# Minibinder edits against an OB-fold protein from Methanococcus maripaludis

The target is the nucleic acid binding OB-fold protein (tRNA/helicase-type) of Methanococcus maripaludis.

Target sequence: MYNLQKIGEIDQSLIENKIAIIGTVIGLENDENYDKLEIEDASGKIIISKDKSVKLTTGSRILAFGTLKITPKGLIIFSEAIVDISESSPKLLGKFMEKIKNYEI

Starting binder: MSSEENPGLNLVKQVLRVARRKGISLSDAEIFEKIIRFADRNPPEFEGFLERFRRGDPSERERVARELLREALKQ

Computed backbone of the complex, before any changes:
């Protein structure tokens, strides 16, 4: 079960946990097997790996699901799904997010 | 404090997984958009899916995701 996390609250205690985040792409780096994204929210920044088939630009807003891992370069989320929400209606998205908050445990 | 679980986001993730297994040609963004439109147009039905997903075992969660995907694709 994925837990929605503020990026600044992600630390070593969450390694191997399933994490969901919402944020903005502020950096892109191509790598041999996976691309890396730097994602920012109000609380912090984190690196996410993505499959090369997923196409994103800086400024894109995303909802990402993945597993937190530790690497020699630090904490990274290995993404399992990335949803580009940049063009989602802000009104519909906001209503949806409010609706699902009422079902948090 | 316990970790916060979010059944709504987990239902979304499960629908995306089901869609990939079924070979649906829509992107994750397109499927997500259809889900949020369904939820807006059909609040009691969507709330029913959320409650079933929250209470359900893995098999019921899979069935809910399949049903929501079917409904969302009508949008």
């Amino acid at each position: 079960m994925y837990n929605l996390q503020k990026i600044g609250e992600i630390d070593q205690s969450l390694i191997e946990n399933k994490i969901a985040i919402i944020g903005t792409v502020i950096g892109l780096e191509n790598d041999e097997n996976y691309d890396k994204l730097e994602i920012e929210d109000a609380s912090g920044k984190i690196i996410i790996s993505k499959d090369k088939s997923v196409k994103l630009t800086t400024g894109s807003r995303i909802l990402a699901f993945g597993t937190l891992k530790i690497t020699p370069k630090g904490l990274i989320i290995f993404s399992e799904a990335i949803v580009d929400i940049s063009e989602s209606s802000p009104k519909l998205l906001g209503k949806f997010m409010e609706k699902i908050k009422n079902y948090e445990i | 404090m316990s970790s916060e679980e979010n059944p709504g986001l987990n239902l979304v993730k499960q629908v995306l997984r089901v869609a990939r297994r079924k070979g649906i040609s829509l992107s994750d963004a397109e499927i997500f958009e259809k889900i949020i439109r369904f939820a807006d147009r059909n609040p009691p039905e969507f709330e029913g899916f959320l409650e079933r997903f929250r209470r359900g075992d893995p098999s019921e969660r899979e069935r809910v995701a399949r049903e929501l995907l079917r409904e969302a694709l009508k949008q």

All structures and effects on binding described here are computed predictions, not laboratory measurements.

## Trial 1: G to A at position 8, F to L at 32, E to N at 33, D to E at 40

The calculation disfavors these edits. In binder helix 2, F32 reaches target L63, V83, I85, L93 and F96, whereas the smaller leucine keeps only V83. Binder A8 gains packing on target I100, N33 keeps the hydrogen bond to target S88, and E40 keeps the salt bridge to target K95. Underfilling the hydrophobic patch at 32 is the likeliest cost, though that edit is not isolated. The starting design remains the running best.

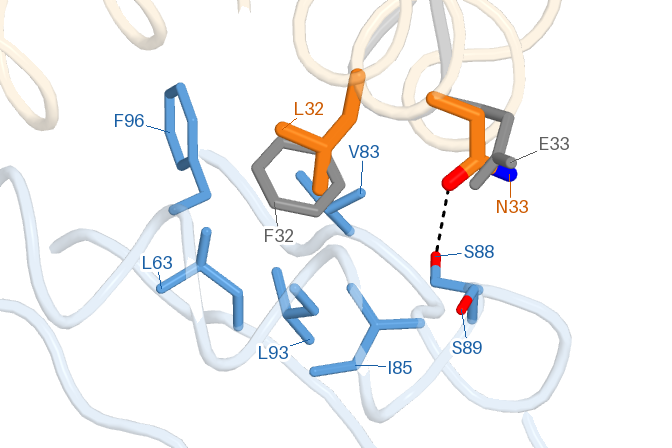
F to L at position 32 and E to N at 33 near target V83, S88 and F96, with old side chains gray, new ones orange and target residues blue. Here and below, any dashes link polar atoms that lie close in one sampled model; the text goes by what most predictions agree on, which may be fewer bonds.

## Trial 2: G to F at position 8, L to F at 9, D to L at 28, E to I at 51

This set is predicted to destabilize the complex severely, and no reliable binding arrangement emerges. In the running best, L9 of helix 1 rests against target L4, L63 and I100, while the other edited residues only graze the target. Adjacent aromatic rings at 8 and 9 may crowd this surface. Nothing is carried forward.

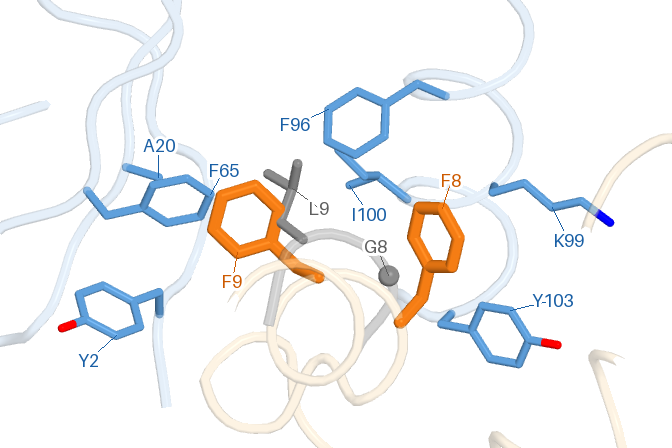
L to F at position 9 and G to F at 8, with target F65, F96 and I100.

## Trial 3: E to I at position 5, I to M at 36, E to Q at 47, E to R at 51

The calculation favors this combination, which becomes the running best. In helix 2, M36 keeps the isoleucine's contacts with target L92 and F96 and adds L93, plausibly because its unbranched chain reaches farther. In helix 1, I5 still touches target M1 and adds a backbone hydrogen bond to target N3.

In helix 3, R51 gains a hydrogen bond to target Y103 involving the backbone, while Q47 stays peripheral. Binder D40 also picks up a salt bridge to target K99. No single edit can take the credit.

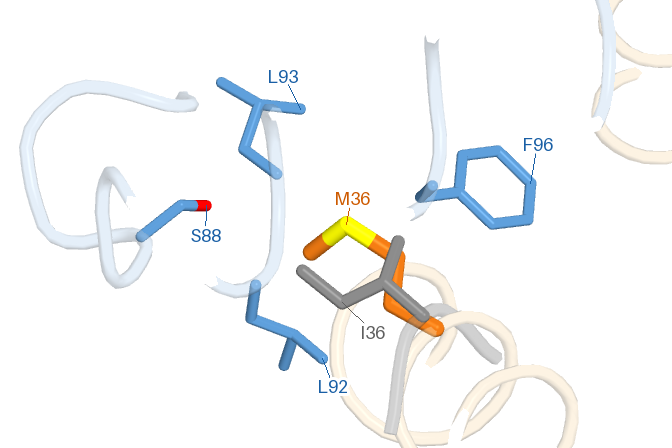
I to M at position 36, with target L92, L93 and F96.

## Trial 4: S to K at position 3, R to N at 51

Predicted stability is essentially unchanged, so the running best stays. In the binder's opening loop, S3 hydrogen-bonds to target N3 and Q5, whereas lysine only brushes target L14. N51 gives up the bond to target Y103, and the salt bridge from binder D40 to target K99 disappears. These polar contacts seem dispensable, perhaps because water can replace them.

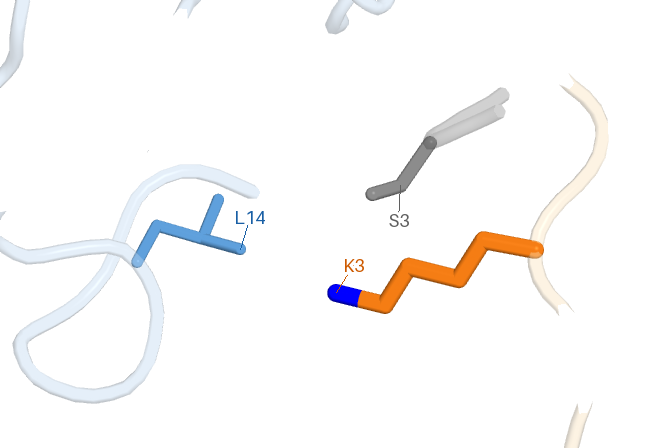
S to K at position 3 near target L14, with the old binder overlaid on the new pose.

## Trial 5: G to Q at position 8, L to K at 9

The pair is strongly disfavored by the calculation, which cannot place the binder with confidence. Binder L9 lies among target L4, L63, M97 and I100, where a lysine would probably bury an unpaired charge. Glutamine also adds bulk where binder G8 skims target I100. Both edits are dropped.

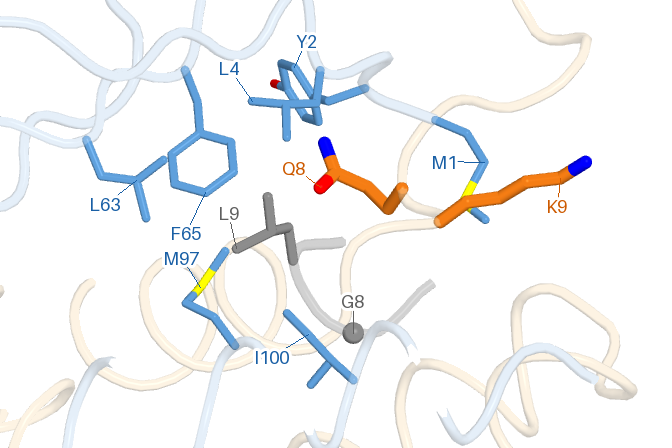
L to K at position 9 and G to Q at 8, overlaid on the earlier pose with target L4, L63 and I100.

## Trial 6: L to F at position 9, F to R at 32, R to K at 54

A large destabilization is predicted, with no dependable pose. Two hydrophobic anchors change together: binder L9 grows, and F32, which contacts target V83, I85, L93 and F96, becomes charged. Either could be responsible. The conservative edit at 54, on the fringe of helix 3, is a less likely cause. The running best stands.

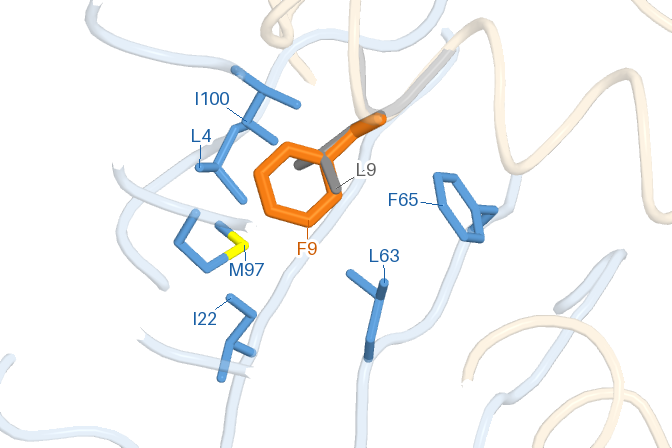
L to F at position 9, overlaid on the earlier pose with target L4, L63 and F65.

## Trial 7: E to T at position 4, E to T at 33, F to L at 53, R to I at 54

The calculation shows no clear preference, and the edits are not kept. All four original residues touch the target only lightly. Binder T4 gains packing on target E104, L53 loses a faint contact with target M1, and T33 and I54 stay marginal. These rim positions appear tolerant.

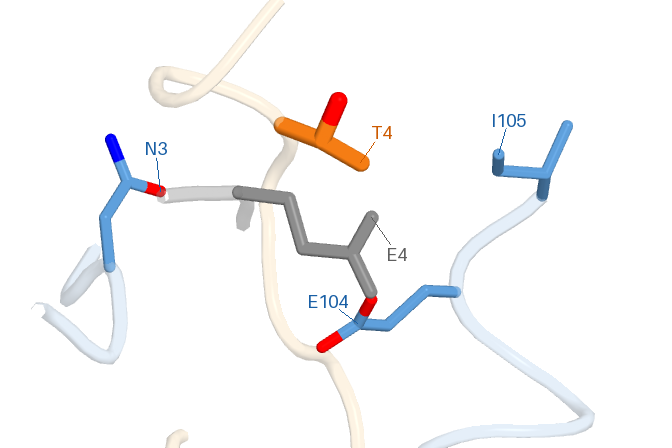
E to T at position 4, with target N3, E104 and I105.

## Trial 8: N to D at position 10, E to V at 33, F to N at 46, F to H at 53

These edits are predicted to destabilize the complex greatly, leaving its geometry uncertain. Binder N10 hydrogen-bonds to the backbone of target Y2, and aspartate lacks the amide's ability to donate such a bond. In helix 3, F46 covers target F96 and I100, which a small polar asparagine would do poorly. These changes are more suspect than those at the lightly engaged positions 33 and 53. None is kept.

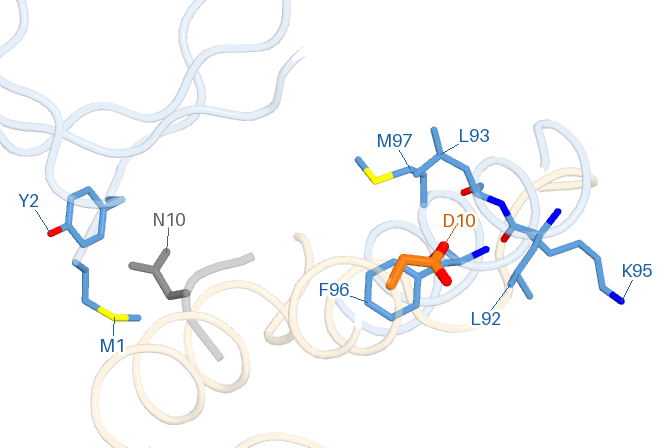
N to D at position 10, overlaid on the earlier pose with target M1 and Y2.

## Trial 9: L to F at position 9, K to R at 13, L to A at 16, I to H at 35

The calculation heavily disfavors this variant and finds no convincing fit. Besides enlarging binder L9, it puts a polar ring where I35 of helix 2 meets target F96. In helix 1, it alters K13, which lies on target Y2, F65 and A81, and trims L16 near target V83. The causes cannot be separated, and the running best is retained.

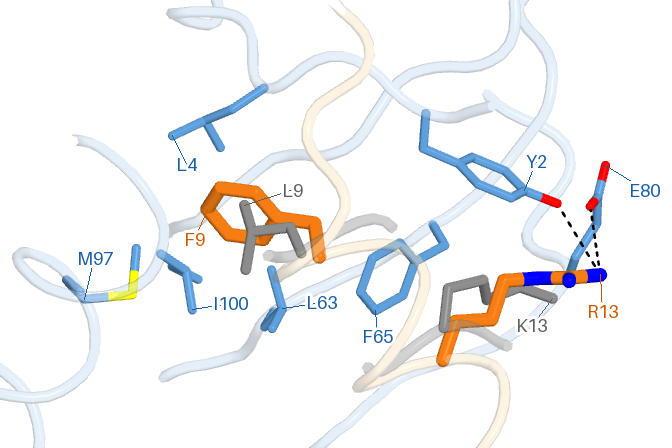
L to F at position 9 and K to R at 13, with target Y2, L63 and F65.

## Trial 10: N to D at position 6, L to F at 9, R to E at 37

Marked destabilization is predicted, and the set is discarded. Binder F9 keeps the leucine's partners and adds target I22 and F65, while D6 and E37 make only glancing contacts, so the contacts do not explain the result. Every variant with F9 fares much worse, suggesting a poor fit for the ring, but it always comes with other edits. Here the added negative charge could also matter.

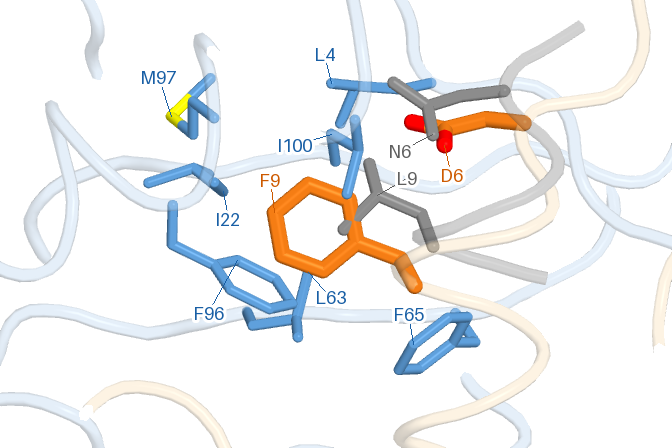
L to F at position 9 and N to D at 6, with target L4, I22 and F65.

## Trial 11: M to Y at position 1, S to H at 2, E to S at 33

The modelled complex is about as stable as before. Binder positions 1 and 2 make no lasting target contact with either old or new residues, and S33, like the glutamate, only skims target S88. With little interface altered, the running best stays.

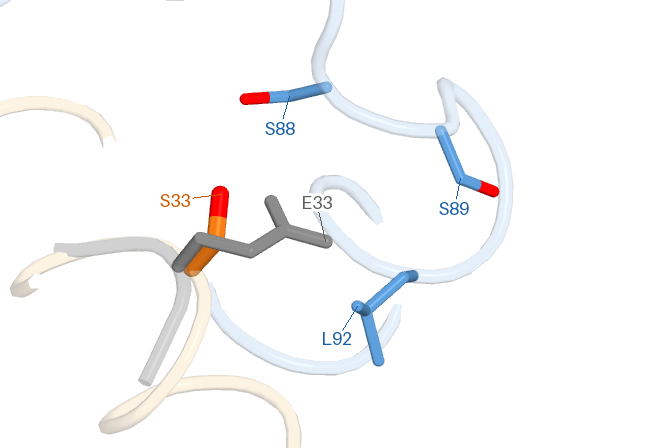
E to S at position 33, with target S88, S89 and L92.

## Trial 12: P to F at position 7, N to E at 10, R to E at 51

This trio is disfavored by the calculation and left behind. In helix 1, F7 gains packing on target M1 and I105 and a backbone bond with Y103, and binder E51 also bonds to target Y103. Binder E10, however, loses the asparagine's hydrogen bond to the target Y2 backbone. That loss, or the new negative charge near the target's acidic C-terminus, may outweigh the gains.

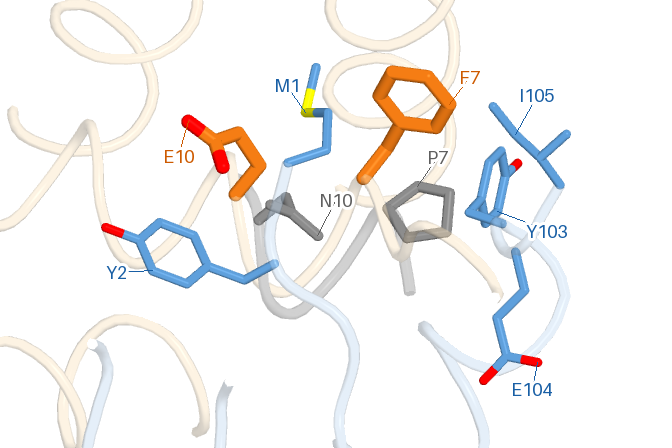
N to E at position 10 and P to F at 7, with target M1, Y2 and Y103.

## Trial 13: E to P at position 4, K to L at 13

These edits are predicted to stabilize the complex, and both enter the running best. Binder L13 keeps the lysine's contacts with target Y2 and F65 and trades A81 for E80. An uncharged, hydrophobic side chain plausibly suits those aromatic rings better. Nearby, binder R17 gains a salt bridge to target E80. Binder P4 remains peripheral, although proline can suit the start of a helix and may contribute.

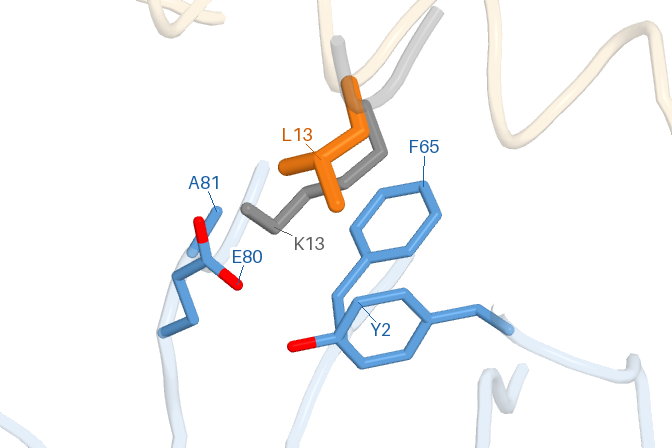
K to L at position 13, with target Y2, F65, E80 and A81.

## Trial 14: N to R at position 6, L to K at 9, L to A at 13

The calculation disfavors this set, and the binder shifts on the target. Binder K9 leaves the leucine's hydrophobic site, A13 no longer packs on target Y2 and F65, and R6 loses the hydrogen bond to target E104. Binder N10 and R17 also lose their polar bonds. Removing both leucines probably unseats helix 1, and new packing by binder P4 on target Y34 and F78 does not compensate. The running best holds.

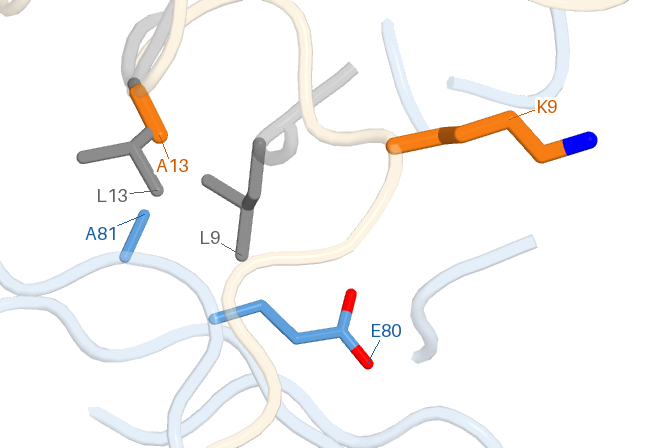
L to K at position 9 and L to A at 13 near target E80 and A81, with the old binder overlaid on the new pose.

## Trial 15: N to S at position 6, P to I at 7, E to D at 33

Stabilization is predicted, and this variant becomes the running best. The binder shifts: I7 packs on target M1 and I105, and S6 bonds to the target L4 backbone, replacing the asparagine's link to E104. In helix 2, the shorter D33 contacts target S88 and L92 and bonds to the S89 backbone.

Binder P4 now reaches target K101 and I105, while L9 loses target I100 and V12 loses target F96. The gain may come from the new seating as a whole.

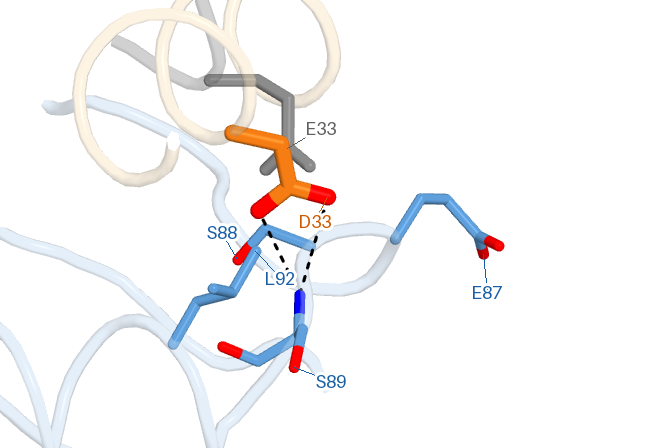
E to D at position 33, with target S88, S89 and L92.

## Trial 16: P to N at position 4, I to V at 5, I to V at 7, Q to R at 47

The calculation is indifferent to these edits, which are not adopted. Binder N4 adds hydrogen bonds to the backbone of target I100, K101 and Y103. Binder V5 trades target I100 for L4, V7 loses target M1, and R47 loses the bond to the target E104 backbone. Gains and losses may cancel.

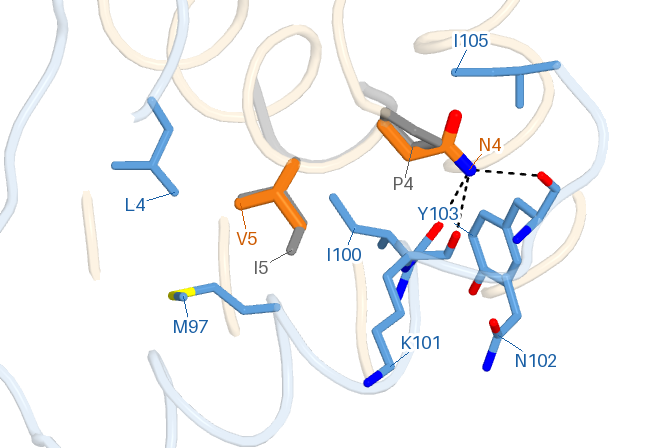
P to N at position 4 and I to V at 5, with target M97, I100 and K101.

## The resulting design

The overall best is the trial 15 design, carrying the edits of trials 3, 13 and 15. The calculation strongly favors it over the start and models its interface with confidence.

Final binder: MSSPISIGLNLVLQVLRVARRKGISLSDAEIFDKIMRFADRNPPEFQGFLRRFRRGDPSERERVARELLREALKQ

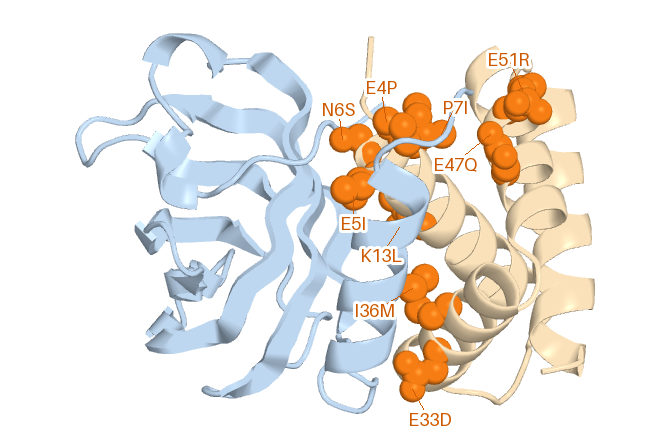
The final complex, with the target pale blue, the binder pale orange and side chains that differ from the start as orange spheres.

## What this target wants

The predictions favor hydrophobic coverage from all three binder helices, though grouped edits make each assignment an inference. Helix 1 is best served by leucines at 9 and 13 against target F65 and its neighbors, with aliphatic residues at 5 and 7. Helix 2 suits a large aromatic at 32, against target L63, I85 and L93, and methionine at 36, against target L92, L93 and F96. Helix 3 supplies F46 over target F96 and I100.

Around this core, the favored design keeps a neutral amide at binder position 10 for the target Y2 backbone, small polar residues at 6 and 33, and an acid at 40 for target K95 and K99. Binder positions 1 to 4 appear permissive. The predictions argue against phenylalanine or lysine at 9, an acid at 10, and smaller or polar replacements at 32 and 46.